Side-chain replacements in a minibinder modelled against a DUF4286 family protein

The starting design was a 66-residue minibinder for which no convincing placement was found on its target, a DUF4286 family protein from Riemerella anatipestifer (possibly a single domain of it). Binding was never measured, and all structures and effects described here are computational predictions.

Target sequence: MSILSLTFHCEQGSISEWKTYFKDGIINYHKETLNLKHYIASEVETDRLQEGTNFNLLLIFETIEDRTIFIKNELPNITTEVEKIFSDRVLIFATLLNPTAYNI

Starting design: QPRNLAFADDDLIAEAQAEAGDNRILVLLAIERDPETGRPRVVAFPFLIYDDDGNITDIKEFPYRR

Modelled complex:
């Protein structure tokens, strides 16, 4: 099991637009088209942001190779599309995680 | 590399794991726009805490050290 964690920072004025795009454009498209097996989508609960909101997507792969292929082939498509629609109003931070314990 | 995308490095991952301690976690990062570069930067480490049945029971947060 390997994980790609994507954190999206959405400016306050883009939150409603992002929620619609995230559900319809990222989750539905990539879940079925890119053979995405497992994911956890969350709103990040924090009081550390000066404005806006964070959303997180944990993408769960069977192997590190599957994650590497996704980063090489599919992540650029997602980030380019996000930039095209939202410009710099949505920022993306990617974290590669290798679980040491899990029950999911 | 797109300006709206950044990747966590190994030092950041090691700090997040150390702050999580013995908790069962999925590490979430809180980010903002860096005002000097316009790129994403980390400001906190929110963690999801799971019980033994796999339910999320808490979210904890540590501020990122400079």
């Amino acid at each position: 099991m390997s994980i790609l964690s994507l954190t999206f920072h959405c400016e306050q004025g883009s939150i409603s637009e992002w929620k619609t795009y995230f559900k319809d454009g990222i989750i539905n498209y990539h879940k079925e088209t890119l053979n995405l097996k497992h994911y956890i989508a969350s709103e990040v609960e924090t009081d550390r942001l000066q404005e806006g909101t964070n959303f997180n997507l944990l993408l769960i792969f069977e192997t590190i190779e599957d994650r590497t292929i996704f980063i090489k082939n599919e992540l650029p498509n997602i980030t380019t599309e996000v930039e095209k629609i939202f410009s710099d109003r949505v920022l993306i931070f990617a974290t590669l995680l290798n679980p040491t314990a899990y029950n999911i | 590399q797109p300006r709206n995308l950044a990747f966590a490095d190994d030092d950041l991952i090691a700090e997040a794991q150390a702050e999580a301690g013995d908790n069962r976690i999925l590490v979430l990062l809180a980010i903002e726009r860096d005002p000097e570069t316009g790129r994403p930067r980390v400001v906190a480490f929110p963690f999801l805490i799971y019980d033994d049945d796999g339910n999320i029971t808490d979210i904890k947060e540590f501020p990122y050290r400079r």

Each mutant was built on and compared with the reference, meaning the best design up to that point. All replacements were in the binder.

1. Replacing leucine 12 with isoleucine, glycine 21 with aspartate and alanine 30 with valine was predicted to be beneficial. In the second strand, Val30 rested against target Leu49, a natural hydrophobic pairing. Ile12, in the helix, grazed target Phe93, and the loop residue Asp21 had no lasting contact. Without a reliable starting pose, their contributions could not be separated. This mutant became the reference.

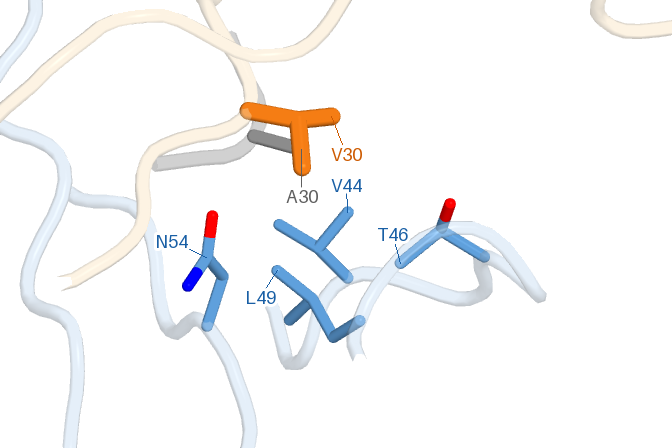
Alanine 30 to valine beside target Val44, Thr46, Leu49 and Asn54, with the old side chain gray, the new one orange and target residues blue. Dashes in these pictures mark polar contacts in a single prediction; the text goes by what most predictions agree on, which may be fewer bonds.

2. With proline 46 to leucine and proline 63 to aspartate, computed binding went up. Position 63, in the fourth strand, already lay against target Arg48, and the carboxylate added a salt bridge, a plausible source of the gain. Leu46 brushed target Val44 where proline had made no consistent contact, and binder Leu26 gained packing with target Leu97. Both replacements were carried forward.

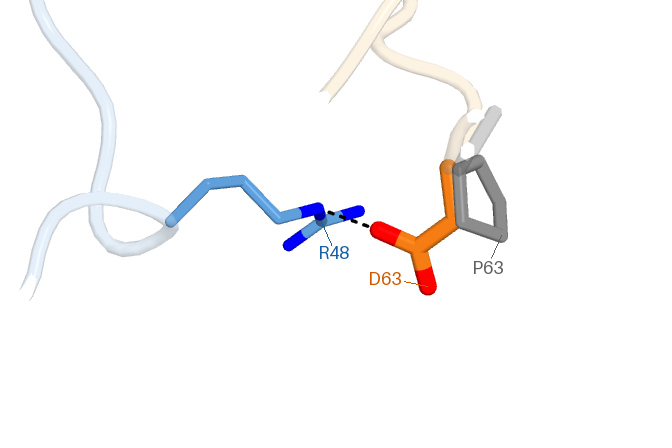
Proline 63 to aspartate, with target Arg48.

3. The mutant combining proline 40 to leucine and glutamate 61 to tyrosine was predicted to bind far worse. Leu40, in the third strand, covered target Leu91 and Phe93 as proline had. In the fourth strand, Tyr61 still leaned on target Arg48 but lacked the glutamate's hydrogen bond to target Thr46. That loss may have mattered, as may the removal of a rigid proline.

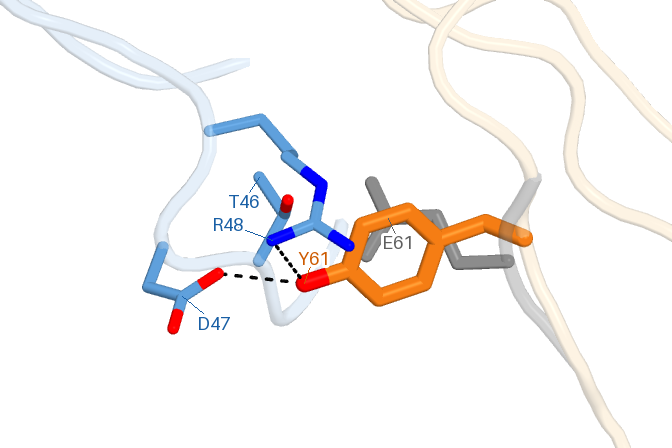
Glutamate 61 to tyrosine, with target Thr46, Asp47 and Arg48.

4. Computed binding fell sharply with leucine 5 to phenylalanine, leucine 28 to alanine and glutamate 61 to lysine. Phe5, in the first strand, added target Leu75 and Ala94 to its neighbours, and Lys61 formed a salt bridge with target Asp47. However, the lysine put a positive charge near target Arg48 and lost the Thr46 hydrogen bond, while the short Ala28 no longer reached target Val44. These costs may have outweighed the new contacts.

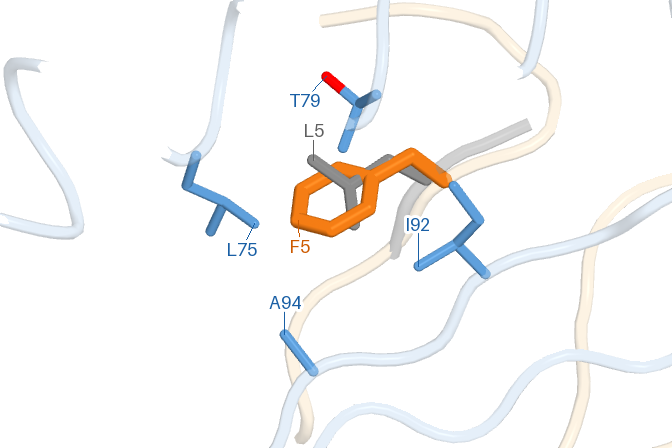
Leucine 5 to phenylalanine, with target Leu75, Thr79, Ile92 and Ala94.

5. Leucine 28 to asparagine together with isoleucine 31 to serine was predicted to be strongly deleterious. Asn28 hydrogen-bonded to target Thr7 and Asn56 but left Val44. Ser31 kept the backbone bond to target Asn54 and contact with Phe93, but gave up the isoleucine's packing against Thr7, His9 and Leu91. Polar bonds were apparently a poor exchange for hydrophobic bulk at these second-strand positions.

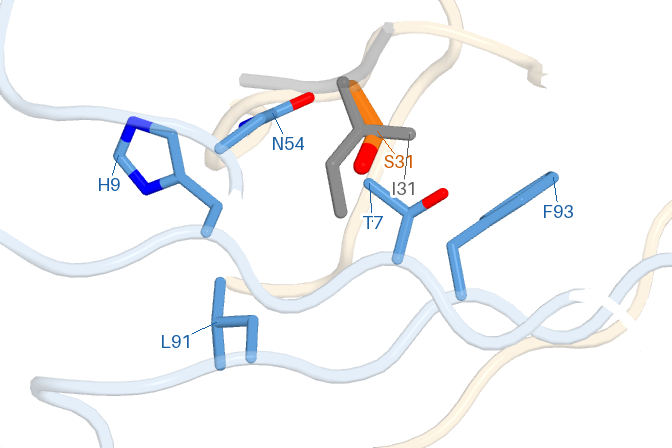
Isoleucine 31 to serine, with target Thr7, His9, Asn54, Leu91 and Phe93.

6. A mutant carrying arginine 24 to proline and aspartate 63 to isoleucine was predicted to bind worse. Ile63 stayed against target Arg48 but, being uncharged, could not keep the salt bridge, which supported the reading of mutant 2. Position 24 had no stable target contact in either form, although proline might have disturbed its strand.

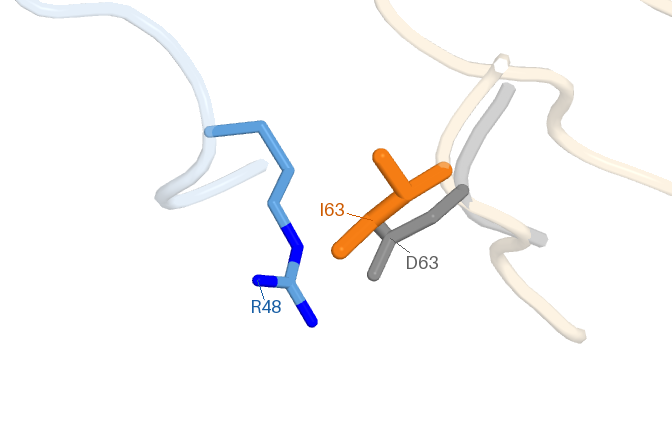
Aspartate 63 to isoleucine, with target Arg48.

7. Alanine 6 to glutamine, leucine 28 to proline and tyrosine 50 to arginine lowered computed binding greatly. Gln6 preserved the backbone pairing with target Ile92 and Ala94, and Arg50, like the tyrosine, only skimmed the target's C-terminus. Pro28 lost target Val44 and was the likeliest cause, since proline lacks an amide hydrogen and fits poorly within a strand.

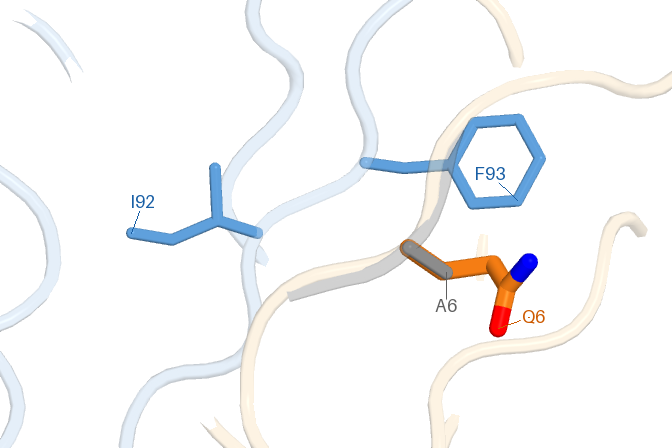
Alanine 6 to glutamine, with target Ile92 and Phe93.

8. For isoleucine 25 to valine with valine 43 to phenylalanine, predicted binding was much worse. Position 25 remained peripheral. In the third strand, Phe43 pressed on target Arg48 and Leu49, which valine had scarcely reached. Meanwhile binder Leu26 and Leu28 lost target Leu97 and Val44, respectively, and binder Val27 lost its backbone bond to target Ser5. The bulky ring may have levered the second strand away.

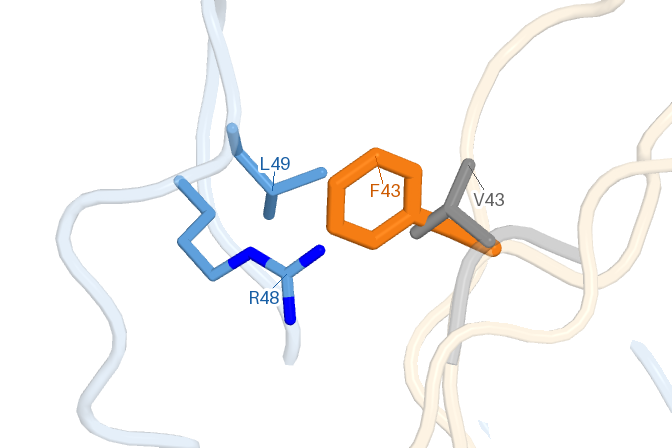
Valine 43 to phenylalanine, with target Arg48 and Leu49.

9. Computed binding went down when isoleucine 12 was returned to leucine and valine 30 was changed to asparagine. Leu12 sat more closely on target Phe93, although binder Pro40 lost that ring. Asn30 traded packing against target Leu49 for a hydrogen bond to Asn54. As in mutant 1, the result suggested a nonpolar preference at position 30, but position 12 had changed both times.

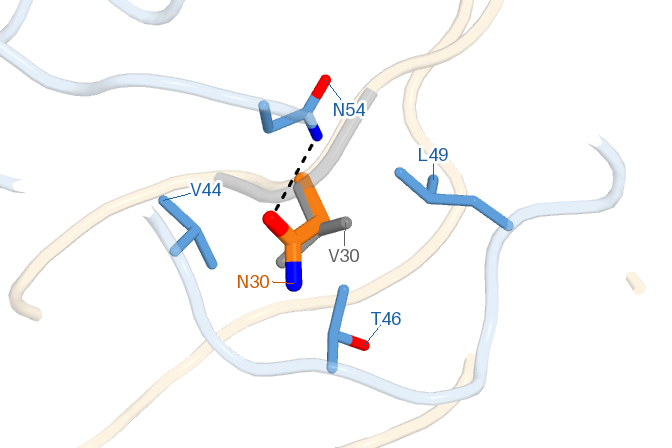
Valine 30 to asparagine, with target Val44, Thr46, Leu49 and Asn54.

10. Arginine 24 to methionine with glutamate 61 to arginine was predicted to be about neutral, and the reference was retained. Met24 just reached target Thr100. Like the earlier lysine, Arg61 paired with target Asp47 and brought like charge near Arg48, but it kept the hydrogen bond to Thr46. That bond therefore seemed more important than the sign of the charge.

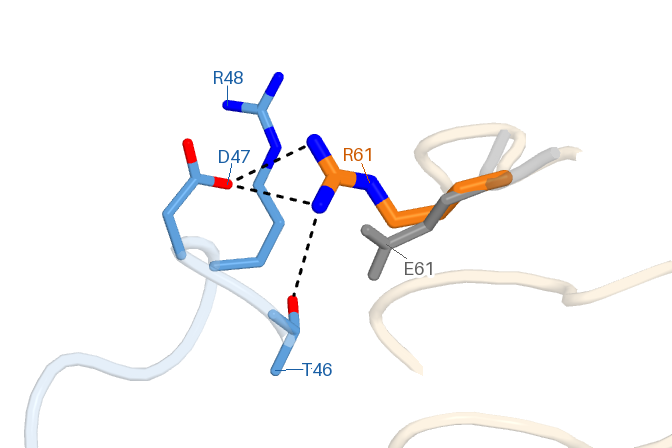
Glutamate 61 to arginine, with target Thr46, Asp47 and Arg48.

11. The pair aspartate 22 to asparagine and glutamate 61 to threonine was predicted to bind worse. Loop position 22 formed no persistent target contact before or after. Thr61 lay against target Arg48 but made no hydrogen bond to Thr46, probably because it was too short, again pointing to the value of that bond.

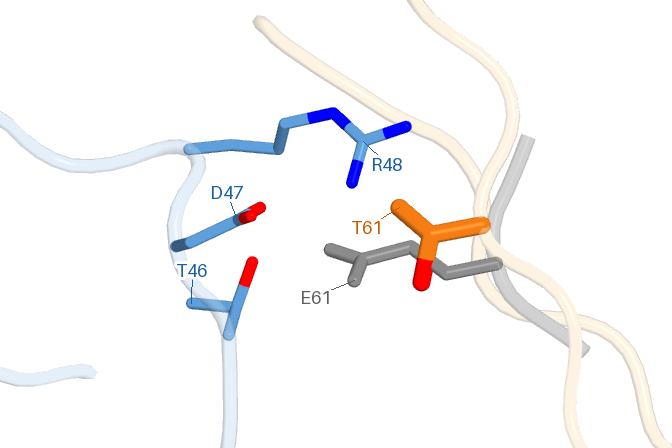
Glutamate 61 to threonine, with target Thr46, Asp47 and Arg48.

12. Proline 2 to serine, leucine 29 to aspartate and tyrosine 50 to phenylalanine raised computed binding. Ser2, in the N-terminal loop, exchanged packing on target Thr79 for a hydrogen bond to Glu83. Asp29 kept its backbone bond to target Thr7 and contact with Phe93, and now hydrogen-bonded to the Thr95 that leucine had merely rested on. Phe50 stayed marginal. The new polar contacts may have offset losses elsewhere, including binder Leu28 on target Val44 and the salt bridge from binder Arg33 to target Asp88. This mutant became the reference.

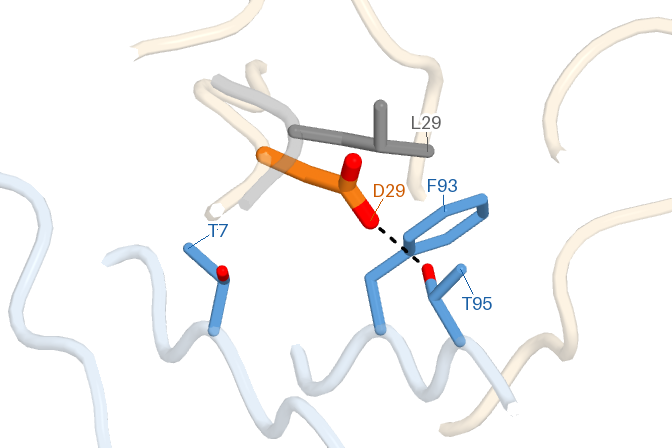
Leucine 29 to aspartate, with target Thr7, Phe93 and Thr95.

13. The combination of aspartate 29 to leucine, isoleucine 31 to tyrosine and valine 43 to glutamate was predicted to be highly deleterious. Positions 29 and 31 lost their close packing and their backbone bonds to target Thr7 and Asn54, and Glu43 hardly met target Arg48. Leucine had bonded to Thr7 in earlier references, so an oversized Tyr31 was a more plausible cause of the strand's detachment.

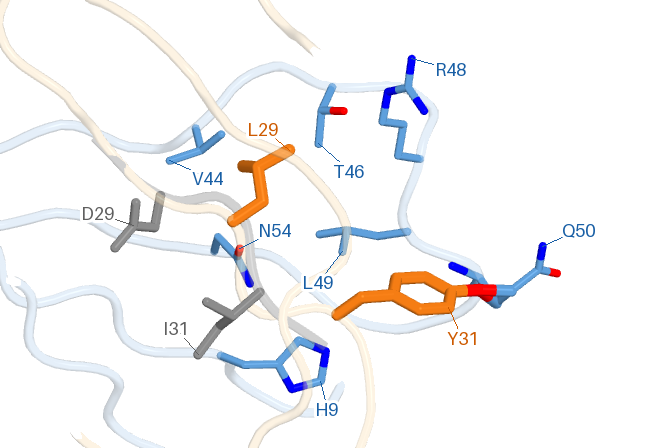
Isoleucine 31 to tyrosine and aspartate 29 to leucine, with target His9, Val44, Thr46, Arg48, Leu49, Gln50 and Asn54.

14. With serine 2 to arginine and aspartate 29 to tyrosine, computed binding decreased. Arg2 lost the hydrogen bond to target Glu83 and formed no salt bridge in its place. Tyr29 lay on target Phe93 and Thr95 without hydrogen-bonding to the threonine. Both side-chain bonds gained in mutant 12 were thus removed, so their individual worth remained unresolved.

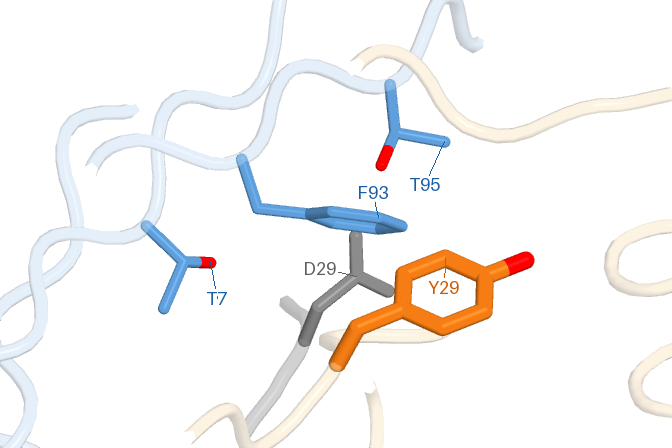
Aspartate 29 to tyrosine, with target Thr7, Phe93 and Thr95.

15. The mutant with phenylalanine 7 to isoleucine and isoleucine 49 to alanine was predicted to bind better. Phe7, in the first strand, had nestled against target Ile71, Leu75, Ala94 and Leu96, whereas Ile7 made only glancing contacts. Position 49 had no regular target partner either way. These changes did not explain the gain directly, but the second strand may have settled better: binder Leu26 moved from target Leu58 to Leu97, Val27 took up Leu58, and Leu28 regained Val44. Both replacements entered the reference.

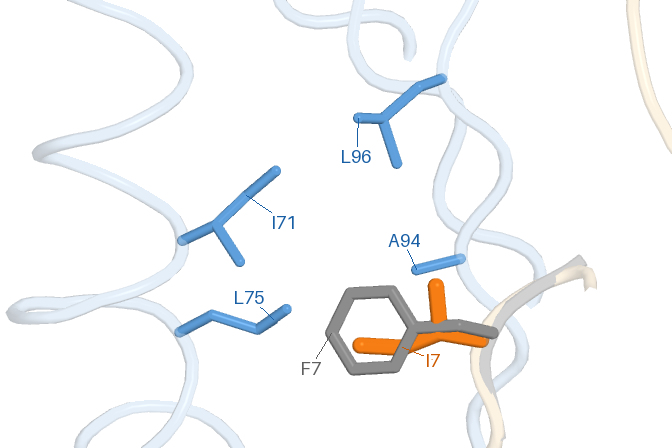
Phenylalanine 7 to isoleucine, with target Ile71, Leu75, Ala94 and Leu96.

16. Alanine 6 to valine with leucine 28 to proline caused a large drop in computed binding. Val6 retained the alanine's contacts. Pro28 left target Val44 and Asn56 for Thr7 and Thr95, while binder Val27 and Asp29 lost their backbone bonds to target Ser5 and Thr7. The strand appeared to have slipped out of register, consistent with the poor showing of proline in mutant 7.

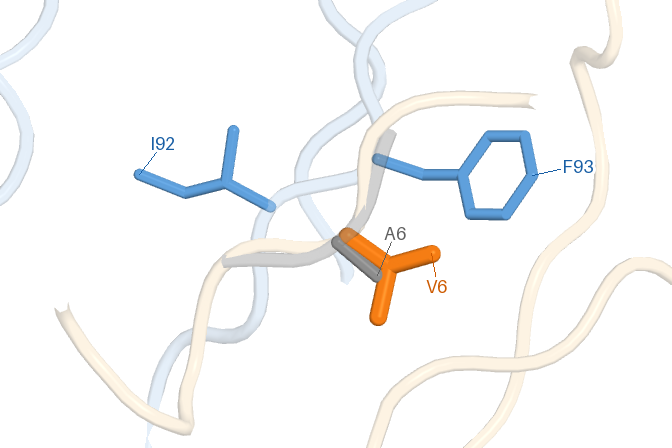
Alanine 6 to valine, with target Ile92 and Phe93.

17. Computed binding was essentially unchanged by arginine 3 to alanine and arginine 24 to leucine. Neither position engaged the target consistently before or after, which probably explained the tolerance. Binder Ile25 gained contact with target Ala101, but the reference stood.

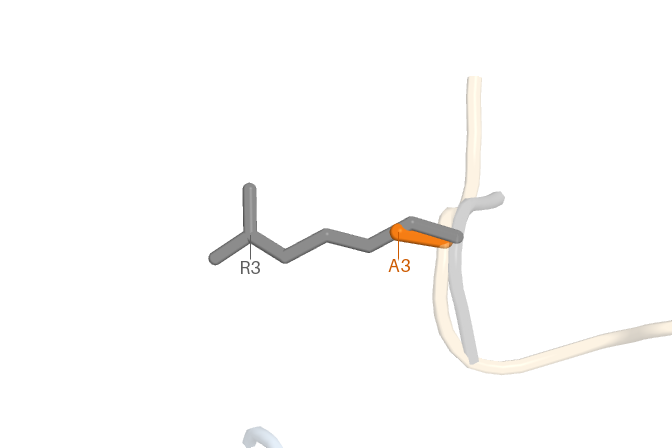
Arginine 3 to alanine, with no target residue near enough to be drawn.

18. Glutamate 32 to aspartate with arginine 33 to serine was predicted to be deleterious. Asp32 engaged the target more than glutamate had, lying against Leu49 and hydrogen-bonding to His9 and the Gln50 backbone. Ser33, however, lost the arginine's salt bridge to target Glu11, its bond to the Asp88 backbone and its packing on Leu91. The long cationic side chain was probably the greater loss.

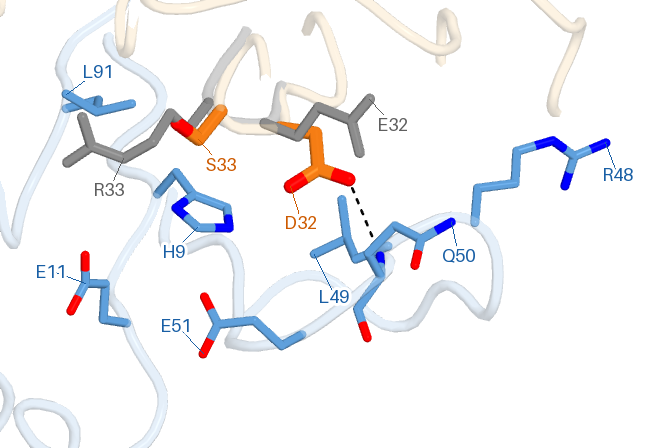
Glutamate 32 to aspartate and arginine 33 to serine, with target His9, Glu11, Arg48, Leu49, Gln50, Glu51 and Leu91.

Mutant 15, incorporating the replacements from mutants 1, 2 and 12, was the best design overall. It had a confidently modelled interface and was predicted to bind far better than the start.

Final design: QSRNLAIADDDIIAEAQAEADDNRILVLDVIERDPETGRPRVVAFLFLAFDDDGNITDIKEFDYRR

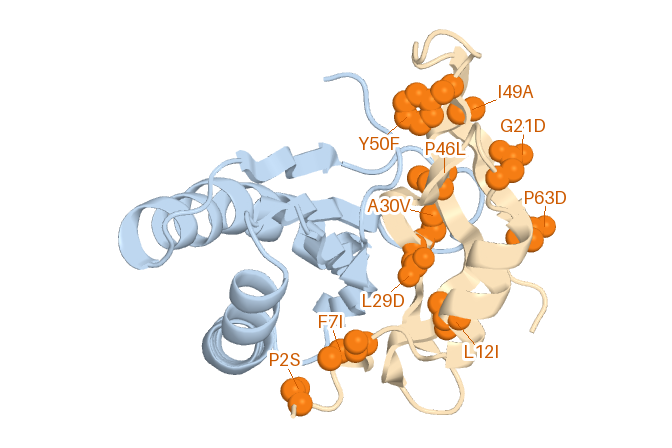
The final complex, with the target pale blue, the binder pale orange and side chains differing from the start as orange spheres.

The predictions favored a binder that engaged two stretches of target strand through its backbone: binder Asn4, Ala6 and Ala8 paired with target Ile92 and Ala94, and binder Val27, Asp29 and Ile31 bonded to target Ser5, Thr7 and Asn54. Medium-sized aliphatic side chains suited the second strand, with Leu28 against target Val44 and Asn56, Val30 against Leu49, and Ile31 against Leu91 and Phe93. Binder Ile12, Pro40 and Val42 also gathered around target Phe93.

Favored polar groups were binder Ser2 for target Glu83, Asp29 for Thr95, Arg33 for Glu11, Asp63 for Arg48, and a long hydrogen-bonding side chain at binder position 61 for Thr46. The predictions disfavored proline at binder position 28, small or polar substitutes at 28, 30 and 31, and aromatic bulk at 31 or 43; additional contacts alone did not ensure better computed binding. Because every mutant combined replacements, each of these preferences remained an inference.